# Tuning a nanobody against a polyketide cyclase/dehydrase

The site on this alphaproteobacterial polyketide cyclase/dehydrase mixes greasy leucine, methionine and phenylalanine side chains with exposed backbone and a few positive charges. The chemical problem is to cover the nonpolar surface without stranding polar groups away from water. All structures and binding outcomes here are computed predictions, not measurements.

Target: MTAYETQIDISADPARVWKILTDDMPKSPKPYGILRFEGHIAPGATIKLWSDVSPNRAFALRVDTLTPPQTMVWTGGMPLGLFTGRRTFTLTPSDQGCTFHMREVFTGLLAPMITKSMPDLTPSFTKFAQTLKTTAEAS

Starting nanobody: QLQLVESGGGLVQAGGSLRLSCTASGSTNSMGWFRQGPGKEREFVAYISRSGSEPYYADSVKGRFTISRDNAKNTLYLQMNSLKSEDTAVYYCAALPIGSGYDLVWGKGTRVTVSS

Modelled complex:
Amino acid sequence: MTAYETQIDISADPARVWKILTDDMPKSPKPYGILRFEGHIAPGATIKLWSDVSPNRAFALRVDTLTPPQTMVWTGGMPLGLFTGRRTFTLTPSDQGCTFHMREVFTGLLAPMITKSMPDLTPSFTKFAQTLKTTAEAS
Amino acid sequence: QLQLVESGGGLVQAGGSLRLSCTASGSTNSMGWFRQGPGKEREFVAYISRSGSEPYYADSVKGRFTISRDNAKNTLYLQMNSLKSEDTAVYYCAALPIGSGYDLVWGKGTRVTVSS
Repeated sequence: MTAYETQIDISADPARVWKILTDDMPKSPKPYGILRFEGHIAPGATIKLWSDVSPNRAFALRVDTLTPPQTMVWTGGMPLGLFTGRRTFTLTPSDQGCTFHMREVFTGLLAPMITKSMPDLTPSFTKFAQTLKTTAEAS
Repeated sequence: QLQLVESGGGLVQAGGSLRLSCTASGSTNSMGWFRQGPGKEREFVAYISRSGSEPYYADSVKGRFTISRDNAKNTLYLQMNSLKSEDTAVYYCAALPIGSGYDLVWGKGTRVTVSS
């Protein structure tokens, strides 16, 4: 099982961070490491994105869970459970605002083959989290 | 858009062999075979890496089927030996196009009927 994650403390109200994550990021995705974002985040919606670390590959994803202002889950992959990427976004209230956590897990019979050909997503995850923090903490 | 055309299906007696081919209209990433039997949901059969060096098989066909590819011809193969009535299905080629994250493109299928 291959997984990527990032966690960062944000000195801003969870509702503000959530709005930036779900409403604003799709409209201005480039600072988050996303060259292009198609669609909008809504329950059951399909979105498509191109990462700056894999600019020629379009990733089609479904918004499986959307529980404002706490949890969002995106899923994508191949049919029949052969390969699934599941990205979970979590905001947890804290003494200083909230903690943002983003984790992606790759599963399925073909995951070893597919994940070998993928770039390391850690820098992209770090950029995403840092941009969300910077944006939410700005006035 | 990437196009996939399967061939080689037909009627064969149990215990027999068939070889399926799938020609792609251009280069692909990884490729595989799926099938749908009468009254059943589509199921995985075999899948192979872009280079052709890493095959994967469903348990039900392991040891009887061999997947391979010839990248110079943009062609995927499935050698099916020791066929059983349970192998009766429409067989579909699928490929991951260059530029797709995970979304497969599908062929129209070729019918295989295994008679007793």

Numbering runs sequentially along each chain, without an antibody scheme. Each variant is made from, and compared with, the best design so far, called the template.

1. D103N removes the charge from binder Asp103, which only grazes target Ala60. Predicted affinity is diminished versus the template. Asn103 meets target Phe59 and hydrogen-bonds to the Ala60 backbone, but binder Gly99 and Gly101 lose their respective bonds to target Ala58 and Arg57. The local gain seems to cost the loop its alignment.

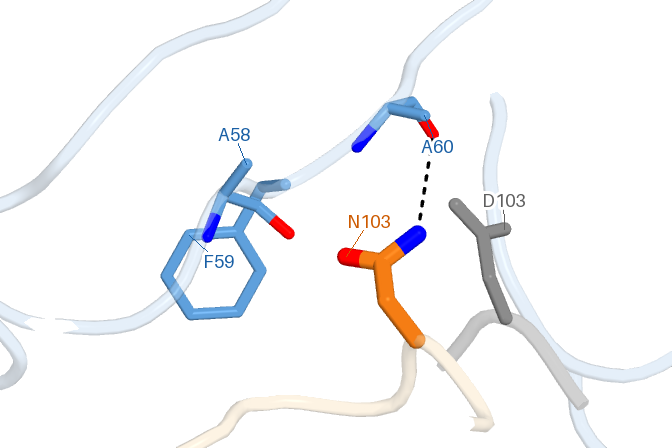
D103N beside target Ala58, Phe59 and Ala60, with the old side chain gray, the new one orange and the target blue. In every panel, a dashed line is a polar contact in that particular model; the text counts only contacts that most of the models share.

2. Y47V shrinks binder Tyr47, which lies against target Leu110 and Met113. The expected effect is that binding gets much weaker. No reliable bound arrangement emerges; valine is probably too short to cover this helical patch.

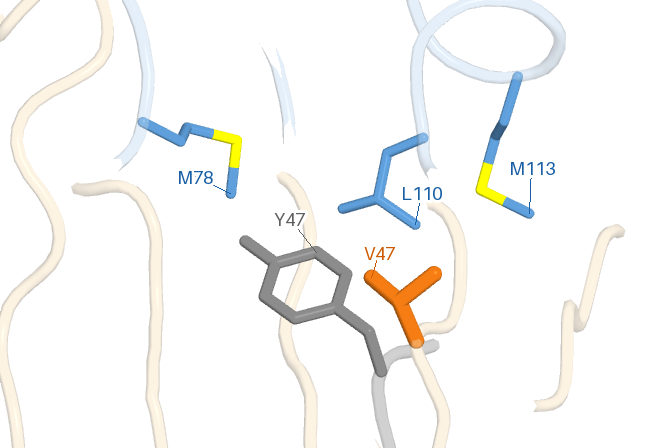
Y47V with target Met78, Leu110 and Met113.

3. S49N puts an amide in place of binder Ser49, which touches target Met113. The computed verdict is inconsequential, and the template keeps serine. Asn49 touches the same methionine, apparently adding nothing useful.

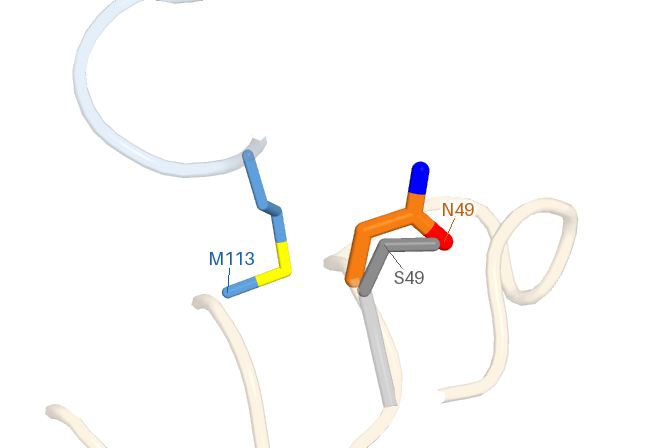
S49N next to target Met113.

4. Y102I replaces binder Tyr102, whose ring rests on target Phe59, Gly76, Gly77 and Phe83. The predicted binding verdict is strongly unfavorable. Isoleucine keeps these contacts except Gly76, but binder Gly99 and Gly101 lose their backbone hydrogen bonds to the target. A flat ring may help hold the whole loop in place.

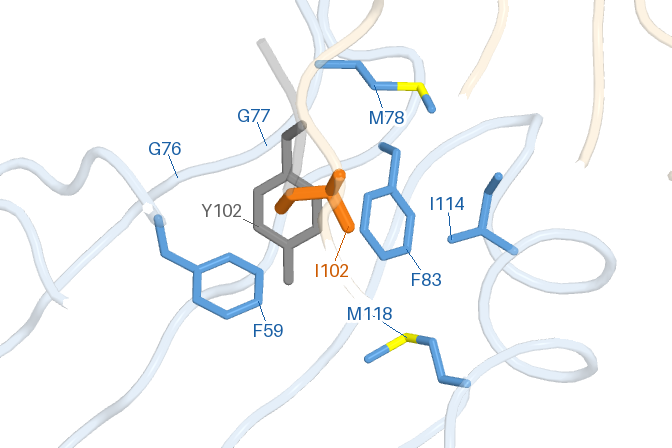
Y102I among target Phe59, Gly76, Gly77 and Phe83.

5. S49Y and Y102R together enlarge binder Ser49, beside target Met113, and put a charge where binder Tyr102 fills the pocket between target Phe59 and Phe83. Modelled affinity is greatly diminished. No dependable structure is available to inspect, and this variant cannot separate the two swaps.

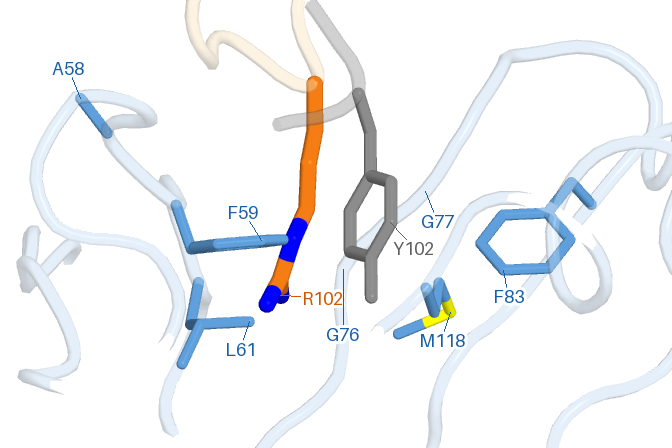
Y102R laid onto the template's pose, near target Phe59, Leu61 and Phe83.

6. Y102G strips away the binder ring that contacts target Phe59, Gly76, Gly77 and Phe83. Binding is expected to get far weaker. The nanobody cannot be placed with confidence; glycine presumably empties the pocket and loosens an already glycine-rich loop.

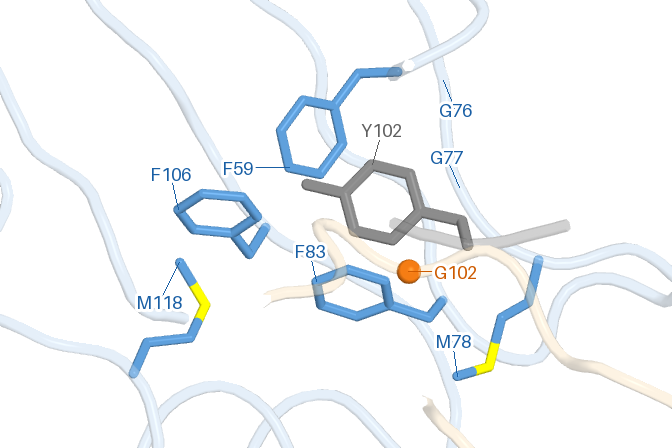
Y102G with target Phe59, Gly77 and Phe83.

7. Y102K offers the same target pocket a flexible, charged chain instead of binder Tyr102. The computed verdict is severely detrimental. The bound geometry is uncertain, but pulling a charge out of water into nonpolar surroundings is a plausible cost.

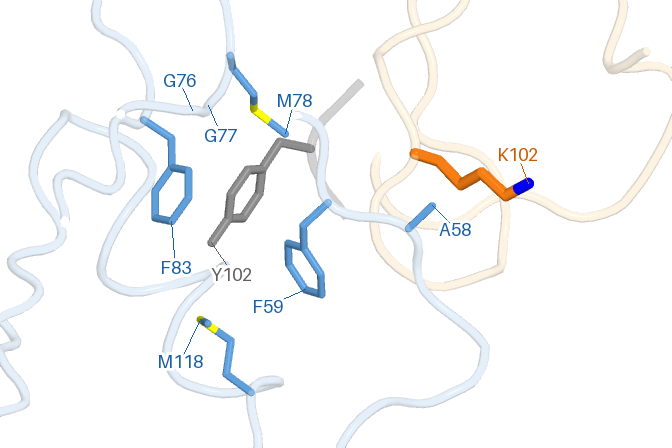
Y102K overlaid on the template's pose, with target Phe59, Gly77 and Phe83.

8. D103R reverses the charge of binder Asp103, at the edge of target Ala60. For predicted binding, the swap is highly unfavorable. It yields no trustworthy contacts. Since asparagine also fares poorly, the negative charge may matter here.

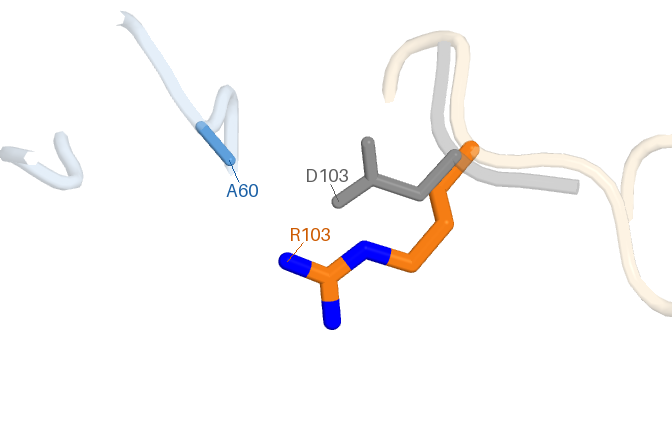
D103R next to target Ala60.

9. Y102W enlarges the binder ring lying on target Phe59, Gly76, Gly77 and Phe83. Predicted affinity is improved, and this variant becomes the template. Trp102 keeps those contacts, reaches target Leu61, Phe106 and Met118, and hydrogen-bonds to the Ala60 backbone. Binder Leu104 also picks up target Met78. The indole likely fills the pocket more fully, while its NH can satisfy a backbone carbonyl.

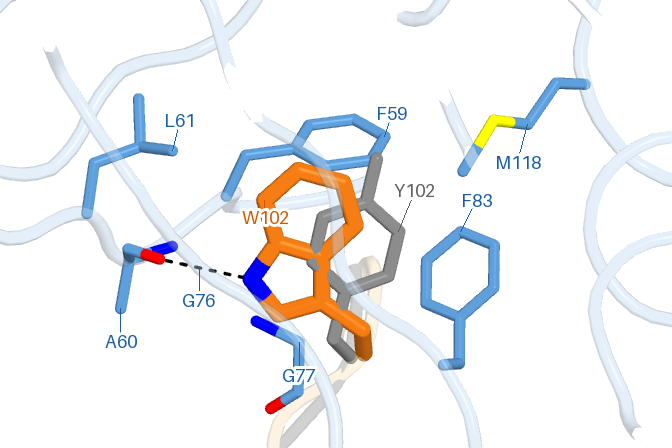
Y102W among target Phe59, Ala60, Leu61 and Phe83.

10. W102F trims binder Trp102, which spans the pocket and bonds to target Ala60. The expected effect is weaker binding. Phenylalanine touches target Phe59, Gly77, Phe83 and Ile114, but gives up the hydrogen bond and contacts including Leu61 and Phe106. Aromatic character alone seems insufficient to match tryptophan.

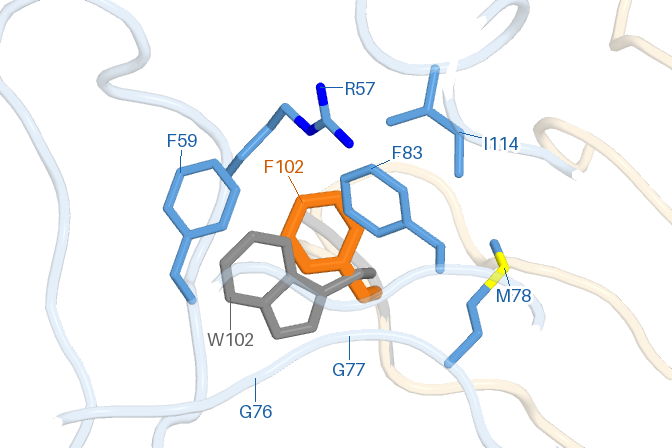
W102F with target Phe59, Gly77, Phe83 and Ile114.

11. E54W replaces binder Glu54, the salt-bridge partner of target Lys116. The swap is computed to be detrimental. Trp54 merely brushes target Met113, while binder Ser30 loses contact with that methionine and binder Leu104 leaves target Pro79. Bulk with little to rest on is apparently a poor trade for a charge pair.

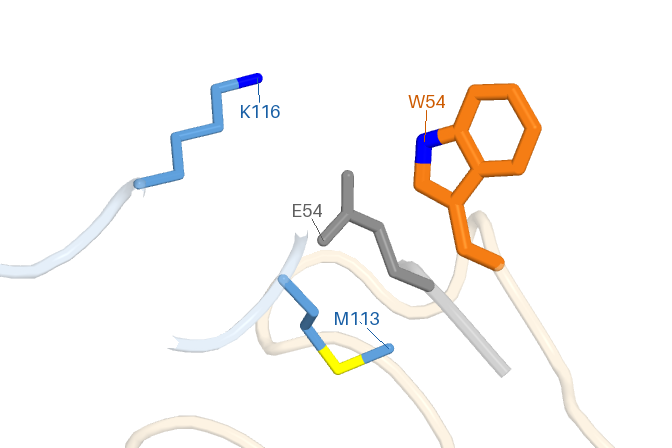
E54W beside target Met113 and Lys116.

12. S49M and S100I make two binder serines hydrophobic: Ser49 against target Met113, and Ser100 skimming target Arg57 and Ala58. The predicted binding verdict is unfavorable. Neither new side chain finds another partner. Binder Phe44 gains target Leu110, but binder Ser30 and Tyr56 lose target Met113, and binder Trp102 loses target Phe106. Either swap may be nudging its neighbors aside.

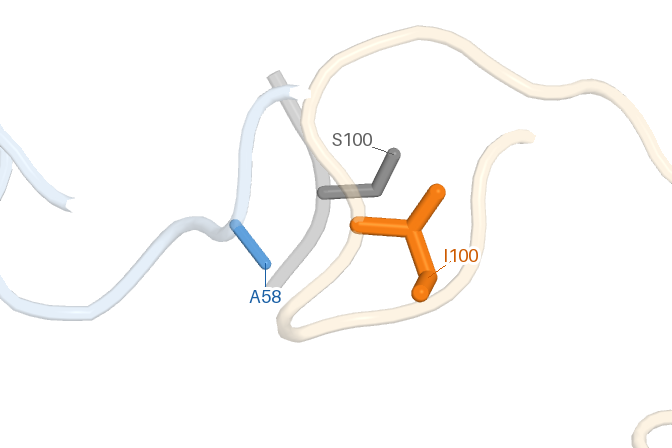
S100I next to target Ala58.

13. L96V shortens binder Leu96, in marginal contact with target Met78 and Ile114, while G101A adds a methyl to binder Gly101, whose backbone bonds to target Ala58. Modelled affinity is improved, and both swaps join Trp102 in the template. Ala101 keeps the bond and adds contact with target Phe59; Val96 only grazes target Met78, and Trp102 loses target Met118. The methyl may fill a gap and steady the loop, though neither swap is tested alone.

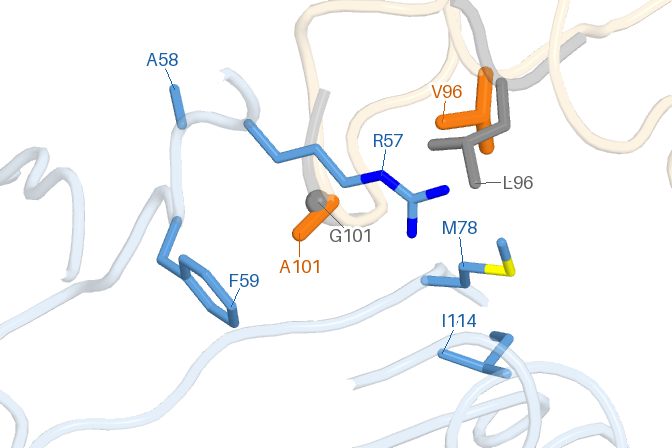
G101A and L96V with target Ala58, Phe59, Met78 and Ile114.

14. G99D and W102Y alter binder Gly99, backbone-bonded to target Ala58, and binder Trp102, seated in the pocket. Binding is expected to get weaker. Asp99 preserves the backbone bond, but tyrosine lacks the bond to target Ala60 and the contacts with Leu61, Met78 and Phe106, though it reaches Met118. This fits the earlier preference for tryptophan and leaves the effect of Asp99 unresolved.

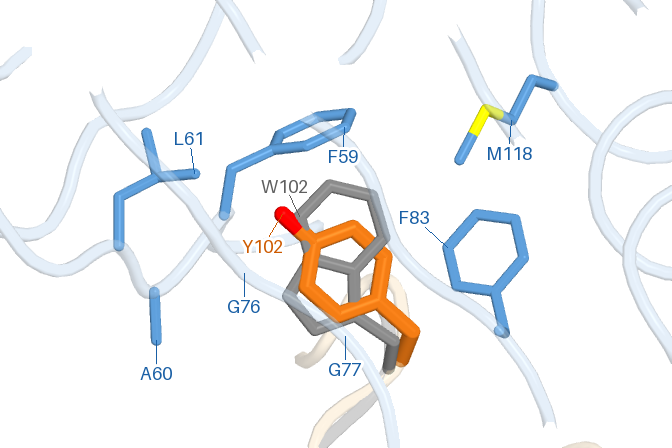
W102Y among target Phe59, Ala60, Leu61 and Phe83.

15. W102V shrinks the binder's pocket-filling Trp102, and D103E lengthens binder Asp103, which lightly touches target Lys48 and Ala60. The computed verdict is heavily detrimental. Valine reaches only target Gly77, Phe83 and Ile114, and Glu103 stays peripheral. Losing the indole is the likelier cause, although glutamate may contribute.

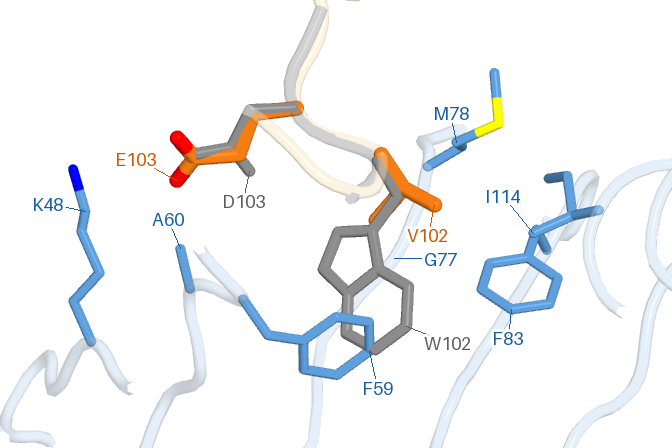
W102V and D103E with target Lys48, Ala60, Gly77 and Phe83.

16. Y56N and G99E change binder Tyr56, spread over target Leu109, Leu110 and Met113, and binder Gly99, bonded to target Ala58. The prediction for binding is unfavorable. Glu99 retains the backbone bond, but Asn56 touches only Leu110, and binder Ser30 leaves Met113. Uncovering this greasy patch could explain the result, though the added charge cannot be excluded.

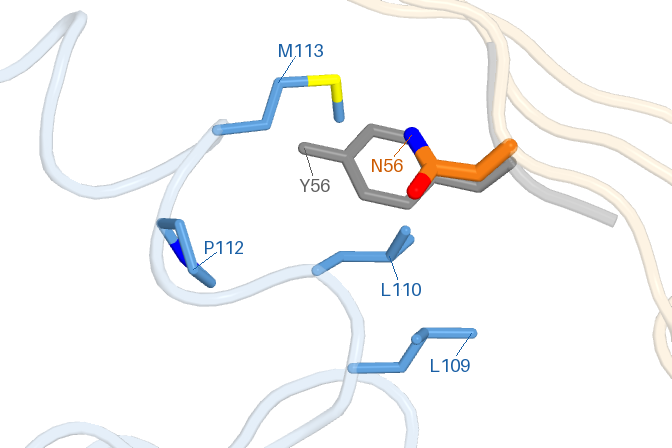
Y56N beside target Leu109, Leu110 and Met113.

17. A101P and W102Y replace binder Ala101, which bonds to target Ala58 and touches Phe59, and binder Trp102 in the adjoining pocket. Predicted affinity is sharply diminished. The complex has no well-defined arrangement. Proline lacks a backbone NH and restricts loop shape, which may compound the loss of tryptophan.

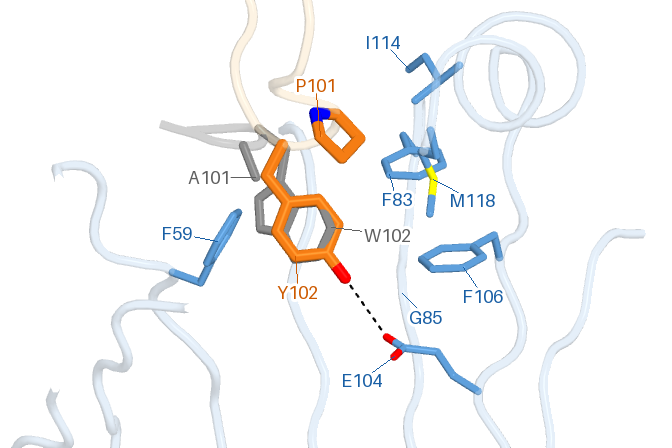
W102Y and A101P with target Phe59, Phe83 and Phe106.

18. A101D adds a carboxylate to binder Ala101, alongside target Ala58 and Phe59. The expected effect is much weaker binding. Asp101 still touches Phe59 and forms a salt bridge with target Arg57, but its backbone bond to Ala58 disappears and binder Trp102 loses target Leu61. The charge pair apparently cannot pay for a poorly seated loop.

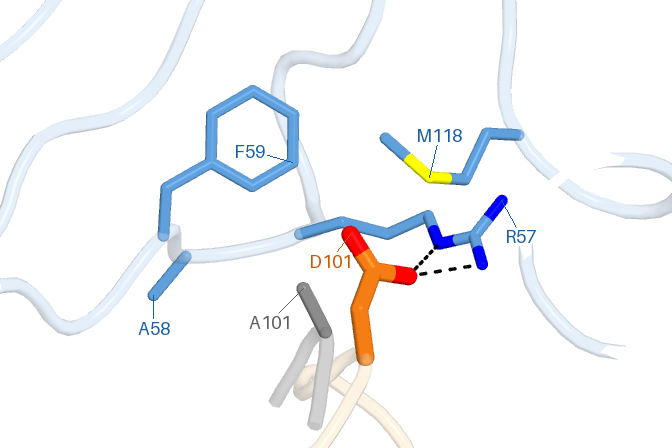
A101D near target Arg57, Ala58 and Phe59.

The best design is variant 13, carrying L96V, G101A and Y102W. It is predicted to bind far better than the starting nanobody, and its interface is modelled with confidence.

Final nanobody: QLQLVESGGGLVQAGGSLRLSCTASGSTNSMGWFRQGPGKEREFVAYISRSGSEPYYADSVKGRFTISRDNAKNTLYLQMNSLKSEDTAVYYCAAVPIGSAWDLVWGKGTRVTVSS

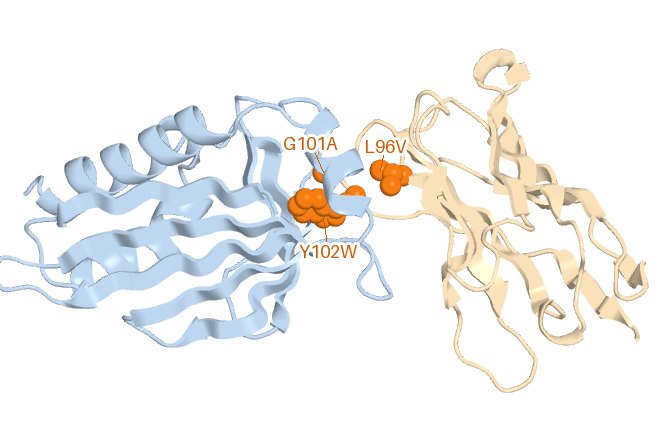
The final complex, target pale blue and binder pale orange, with Val96, Ala101 and Trp102 as orange spheres.

The predictions favor, above all, a large aromatic side chain at binder position 102. Tryptophan does best, combining broad contact around target Phe59 and Phe83 with a hydrogen bond to Ala60. They also favor a loop whose backbone at positions 99 and 101 pairs with target Ala58, with small Ala101 and Val96 supported as a pair, and Asp103 retained.

Around that loop, the favored design keeps the target's greasy surface covered. Binder Tyr47 and Tyr56 lie over target Leu110 and Met113, binder Phe34 and Phe44 over target Leu82 and nearby leucines, and binder Leu104 and Trp106 over target Pro79; of these, only the tyrosines are varied here. Binder Glu54 pairs with target Lys116, and position 49 accepts serine or asparagine.

The predictions argue against small, aliphatic or positively charged residues at binder position 102, against shrinking the interface tyrosines, and against bulk that has nothing to rest on. They also discourage any new polar contact that comes at the expense of the loop's backbone hydrogen bonds.